The target is a HicB-like antitoxin of toxin-antitoxin system domain-containing protein.

Target sequence: MKLTWKRKQGLYQSGENLYLGAWIVGSVGWSPTSRSGQNYEVCCHLPGIRDHLPWSDSQDEAKRTLEKAVQHWLSKIDGEAS

Starting binder sequence: SNERMFRMVKFFAKKAIEYAKQPGKKRDAEKGLTASQNMLKQFKEASPDKEKIKIAEKAVKEAKKAVNN

Folding the sequences together gives this model.
């Protein structure tokens, strides 16, 4: 099972969803509500992650941030859970 | 693979239960339950192994009980 990026659907939607199989595990997108000047928000639906993912200056950077977090989390399943 | 999906269902269900026991972690518990339910659906569609499906269903059922209490 692999991670796949797809554009968000909808007339006024921007950004991309990250899929783990058929499940949307997270997303990235531009948000005007940033207080840091970095406007690309990173959202993750994995438990225990979302509260501390840093915002980014570009969509590509945001995608790398989310992929890194998800791959690290998944490695715990392969390395410790059996 | 089907074995990895099986482990993911159990892992997410376990995390949901763990977070449900922690004050202030109800949102993370709900995320764990949702993840386990989504992965269970995919596992049931892909796997012919009825015994592992029953095990996975039981794990998600226990996680749902823990999160909703």
């Amino acid at each position: 099972m692999k991670l796949t990026w797809k554009r968000k659907q909808g007339l006024y939607q921007s950004g991309e969803n990250l899929y783990l199989g058929a499940w949307i595990v997270g997303s990235v997108g531009w948000s005007p509500t940033s207080r840091s000047g970095q406007n690309y928000e990173v959202c993750c639906h994995l438990p225990g992650i979302r509260d501390h993912l840093p915002w980014s200056d570009s969509q590509d950077e945001a995608k790398r941030t989310l992929e890194k977090a998800v791959q690290h989390w998944l490695s715990k399943i392969d390395g410790e859970a059996s | 693979s089907n074995e990895r999906m099986f482990r993911m269902v159990k892992f997410f269900a376990k995390k949901a239960i763990e977070y449900a026991k922690q004050p202030g972690k109800k949102r993370d518990a709900e995320k764990g339950l949702t993840a386990s339910q989504n992965m269970l659906k995919q596992f049931k569609e892909a796997s012919p192994d009825k015994e592992k499906i029953k095990i996975a269903e039981k794990a998600v059922k226990e996680a749902k009980k823990a999160v909703n209490n």

All structures and outcomes here are computed, and none rests on a binding measurement.

## Mutant 1: position 32

The mutation is G to P at position 32, in the binder's second helix, where glycine only grazes the target's P47. Compared with the running best, at this point the starting design, the mutant shows a predicted loss of affinity. It has no reliable bound arrangement. Proline cannot donate a backbone hydrogen bond and probably distorts the helix.

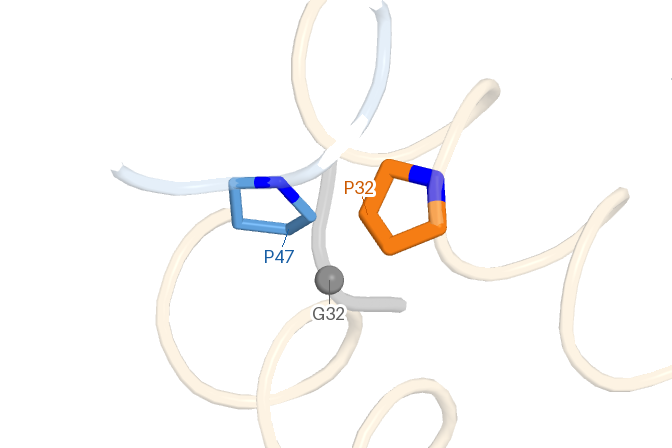
G to P at position 32 near P47, with the old side chain gray, the new one orange and target residues blue. Each close-up shows one of several predicted models, with close polar atoms joined by dashes; some don't hold up in repeat predictions, and the text doesn't count them.

## Mutant 2: position 7

R to Q at position 7, in the first helix, removes an arginine that forms a salt bridge with the target's D78. The predicted affinity class is unaltered. Glutamine rests against the target's A81 instead, so the bridge appears dispensable.

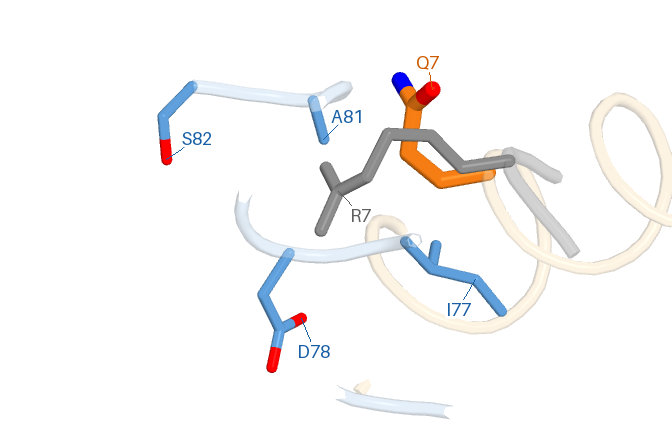
R to Q at position 7, with the target's I77, D78 and A81.

## Mutant 3: position 42

Q to M at position 42 replaces a second-helix glutamine that touches the target's A22 and hydrogen-bonds to its backbone. Binding is expected to be neither stronger nor weaker. Methionine lies against the target's G21, while the binder's M39 loses the target's L20. Nonpolar contact may roughly offset what is given up.

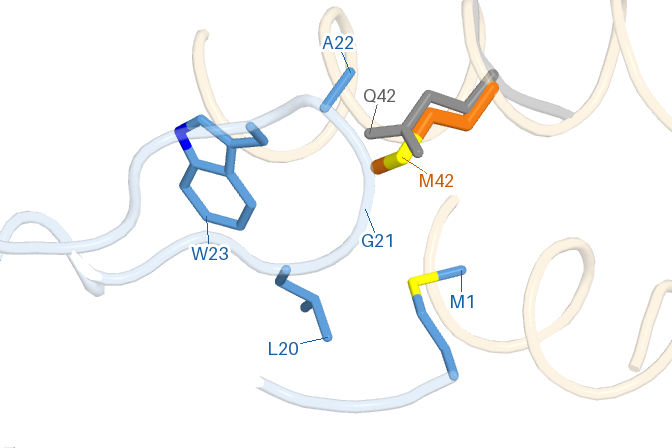
Q to M at position 42, with the target's L20, G21 and A22.

## Mutant 4: position 35

A to Q at position 35 alters a second-helix alanine that sits against the target's W23. Relative to the running best, the mutant loses predicted affinity. Its placement on the target is uncertain, perhaps because a long polar side chain finds no room beside the tryptophan.

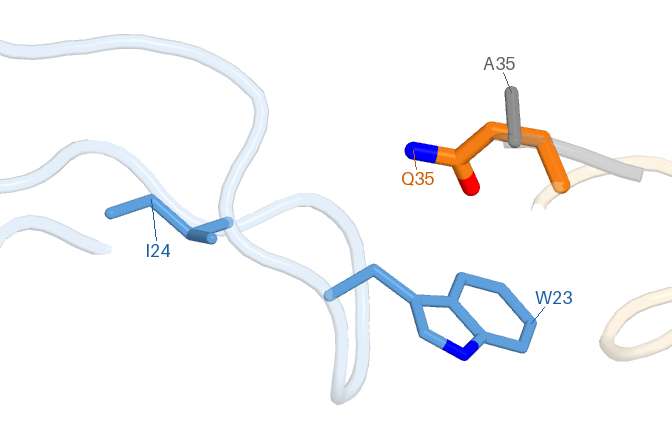
A to Q at position 35, with the target's W23 and I24.

## Mutant 5: position 19

Y to F at position 19 takes the hydroxyl off a first-helix ring that lies on the target's P47 and G48. The computed affinity class stays the same. Phenylalanine keeps both contacts, suggesting that the ring does the work against this loop.

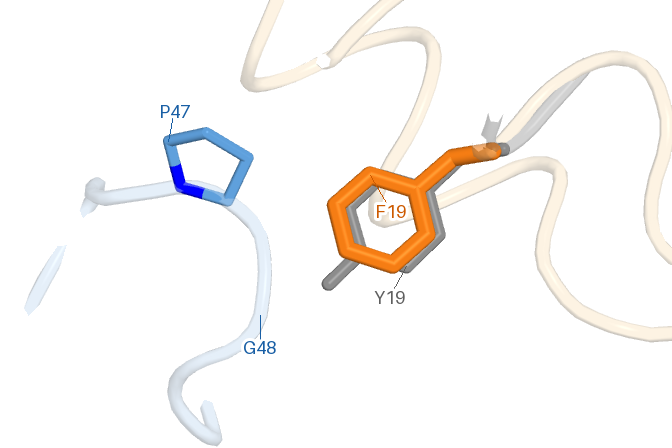
Y to F at position 19, with the target's P47 and G48.

## Mutant 6: position 11

F to L at position 11 exchanges a first-helix ring that covers the target's W73 and I77. The predicted effect on binding is negligible. Leucine reaches the same residues, although the binder's R7 loses its salt bridge to the target's D78. An aliphatic group seems to serve this hydrophobic patch about as well as an aromatic one.

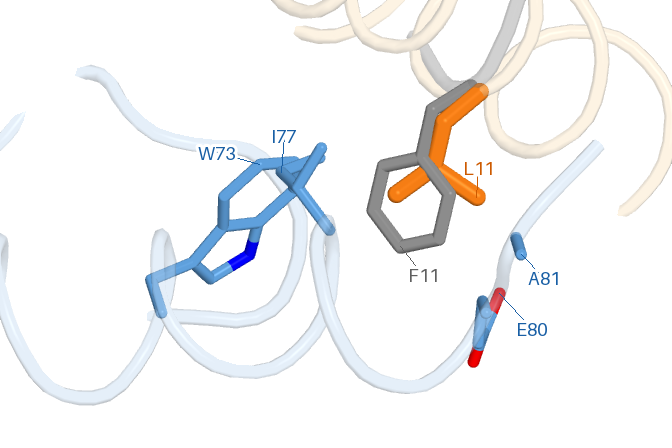
F to L at position 11, with the target's W73 and I77.

## Mutant 7: position 4

R to E at position 4 reverses the charge of a first-helix residue paired with the target's D78. Against the running best, the mutant shows essentially no change in predicted affinity. Glutamate hydrogen-bonds to the backbone of the target's M1. The binder's M8 and F11 gain contact with the target's M1 and K76, respectively, and the binder's K15 forms a salt bridge with the target's E80. These gains may compensate for the lost pairing.

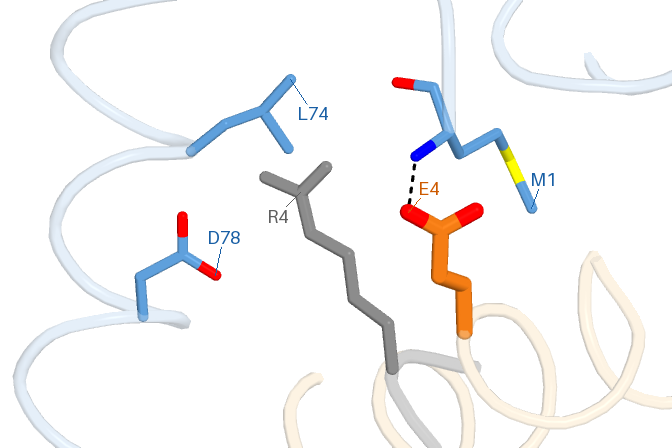
R to E at position 4, with the target's M1 and D78.

## Mutant 8: position 35

A to P at position 35 puts a ring in place of the methyl group touching the target's W23. The predicted affinity class is compromised. No dependable complex emerges, and proline plausibly both crowds the tryptophan and bends the second helix.

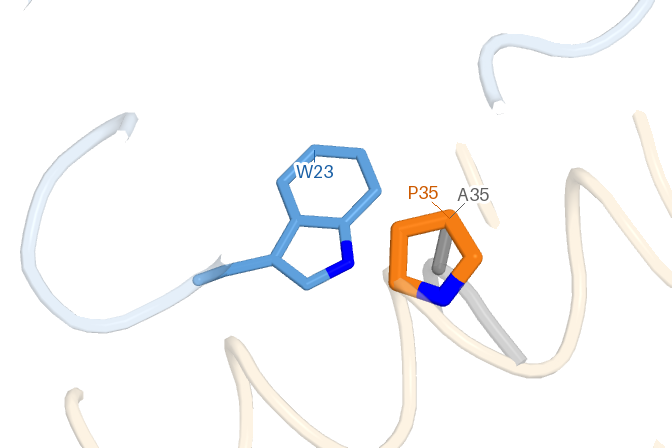
A to P at position 35, with the target's W23.

## Mutant 9: position 35

A to N at position 35 swaps the same alanine, beside the target's W23, for a short amide. Binding is predicted to get weaker, and the docking is again uncertain. Glutamine, proline and asparagine are all larger than alanine, which points to limited space as the shared problem.

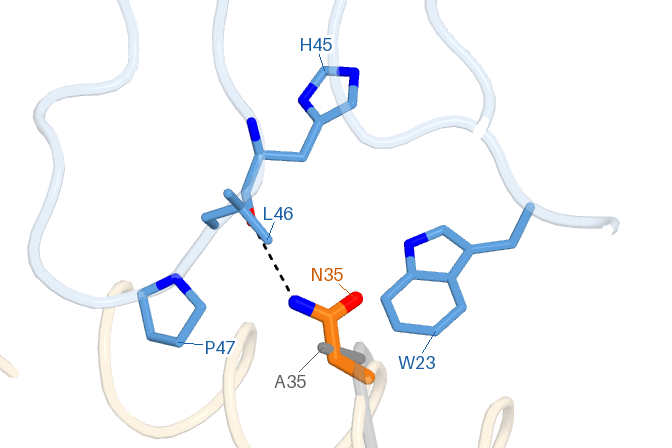
A to N at position 35, with the target's W23, L46 and P47.

## Mutant 10: position 7

R to L at position 7 substitutes a nonpolar side chain for the arginine paired with the target's D78. The mutant's computed affinity is about that of the running best. Leucine just brushes the target's I77 and A81. Together with the glutamine result, this suggests that the position contributes little.

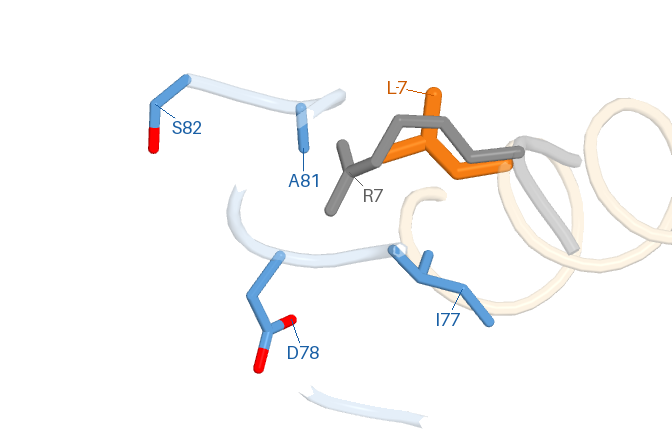
R to L at position 7, with the target's I77, D78 and A81.

## Mutant 11: position 27

R to H at position 27 replaces a second-helix arginine that has no persistent contact with the target. The predicted affinity class is improved, and this mutant becomes the running best. Histidine rests against the target's D51 and hydrogen-bonds to it, while the binder's M39 gains contact with the target's W23. The compact ring probably holds a donor near the carboxylate more steadily than flexible arginine does.

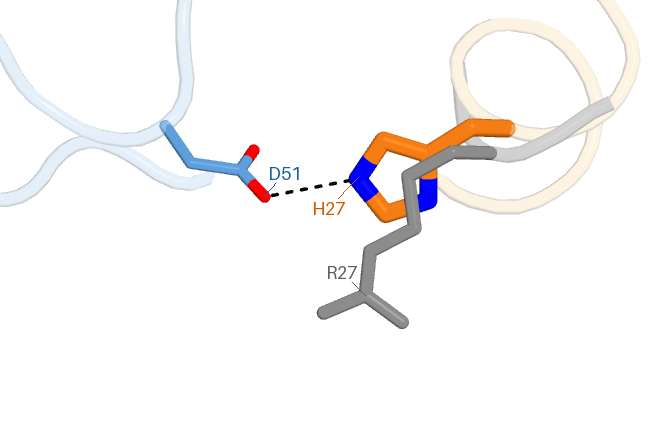
R to H at position 27, with the target's D51.

## Mutant 12: position 31

The mutation is K to N at position 31, in the second helix. In the running best, which now carries H27, this lysine lies along the target's H45 and P47, hydrogen-bonds to the backbone of L46 and I49, and forms a salt bridge with D51. The expected effect is weaker binding. Asparagine retains only the contacts with H45 and P47, and presumably lacks the reach and charge to engage the loop's polar groups.

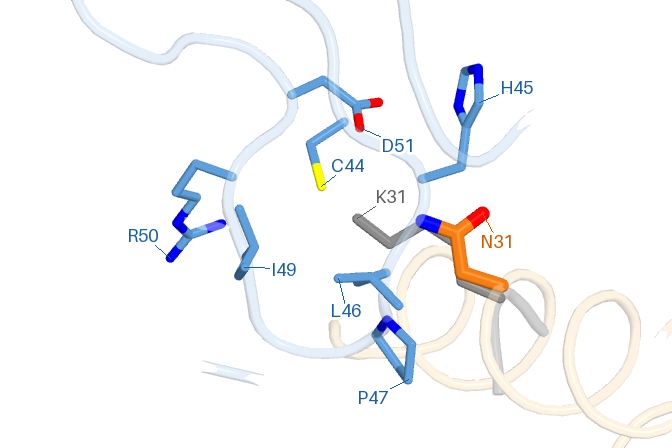
K to N at position 31, with the target's loop from H45 to D51.

## Mutant 13: position 11

F to K at position 11 puts a charge in place of the ring now touching the target's W73, I77 and E80. In comparison to the running best, predicted affinity falls. Lysine keeps only I77. The binder's K14 also loses a salt bridge to the target's E80, and the binder's M39 loses the target's W23. Since leucine is tolerated here, the site seems to need hydrophobic cover for the target's W73.

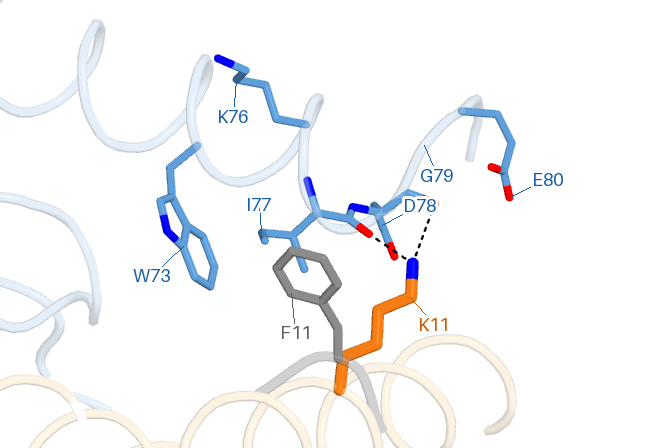
F to K at position 11, with the target's W73, I77 and E80.

## Mutant 14: position 35

A to G at position 35 deletes the methyl group that meets the target's W23. The predicted affinity class is greatly improved, and this mutant, which keeps H27, becomes the running best. Glycine hardly contacts W23, while the binder's K31 adds packing against the target's L46. Glycine usually costs helix stability, but here it may let the helix settle closer to the target. That reading fits the predicted losses with every larger residue tried.

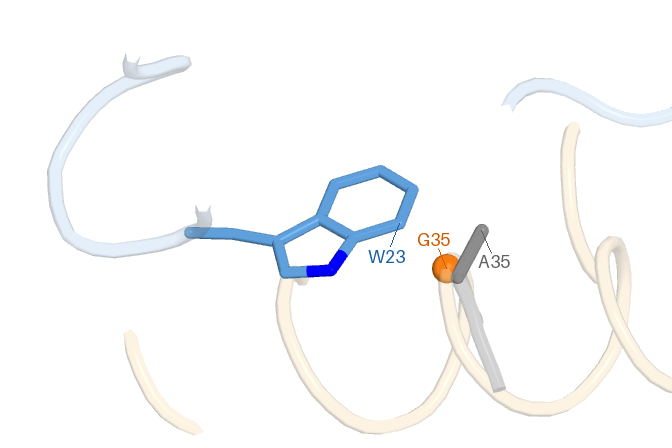
A to G at position 35, with the target's W23.

## Mutant 15: position 28

D to L at position 28 removes a second-helix aspartate that hydrogen-bonds to the backbone of the target's G48. Binding is predicted to get much weaker, and the mutant has no well-defined position on the target. Leucine's side chain cannot make that bond and may leave a backbone group buried without a partner.

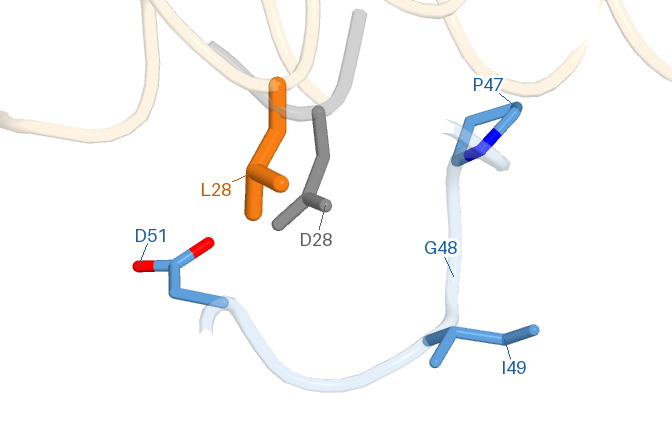
D to L at position 28, with the target's P47, G48 and I49.

## Mutant 16: position 8

M to L at position 8 changes a first-helix methionine that leans on the target's I77. Compared with the running best, the mutant shows a loss of predicted affinity. Leucine still touches I77, so the contacts do not explain the result, although its branched shape may fit less well.

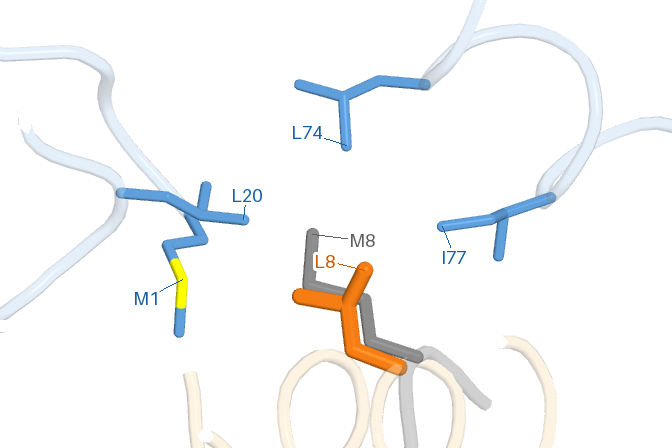
M to L at position 8, with the target's M1, L20, L74 and I77.

## The resulting design

The best design overall carries R to H at position 27 and A to G at position 35. It is predicted to bind far better than the starting design, and its interface is modelled with confidence.

Final binder sequence: SNERMFRMVKFFAKKAIEYAKQPGKKHDAEKGLTGSQNMLKQFKEASPDKEKIKIAEKAVKEAKKAVNN

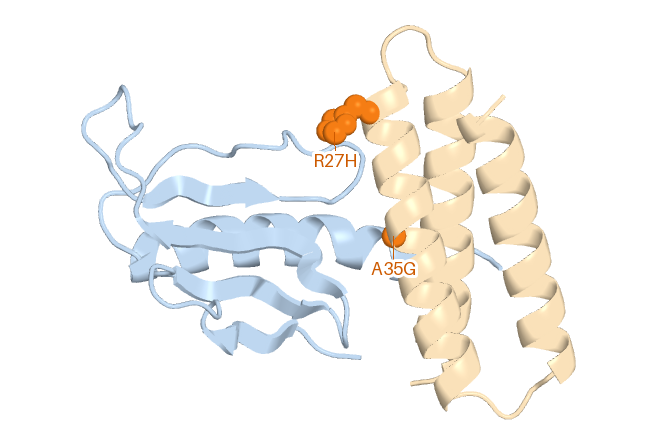
The final complex, with the target pale blue, the binder pale orange and the side chains that differ from the start as orange spheres.

## What this target wants

The predictions favor polar partners for the target's loop from H45 to D51: aspartate at binder position 28 for the G48 backbone, histidine at 27 for D51, and a long, positively charged lysine at 31 for both the backbone and D51. Opposite the target's W23, they favor glycine at binder position 35.

On the first helix, they favor hydrophobic cover for the target's W73 and I77, with phenylalanine or leucine at binder position 11 and methionine at 8. Either tyrosine or phenylalanine suits position 19. The binder's F12, N38 and M39 all touch the target's W23, but their preferences are untested. Positions 4, 7 and 42 tolerate the replacements tried, and neither arginine pairing with the target's D78 seems essential by itself.

The changes to avoid, by these predictions, are proline at binder position 32, residues larger than alanine at 35, leucine at 28 or 8, a short neutral side chain at 31, and lysine at 11.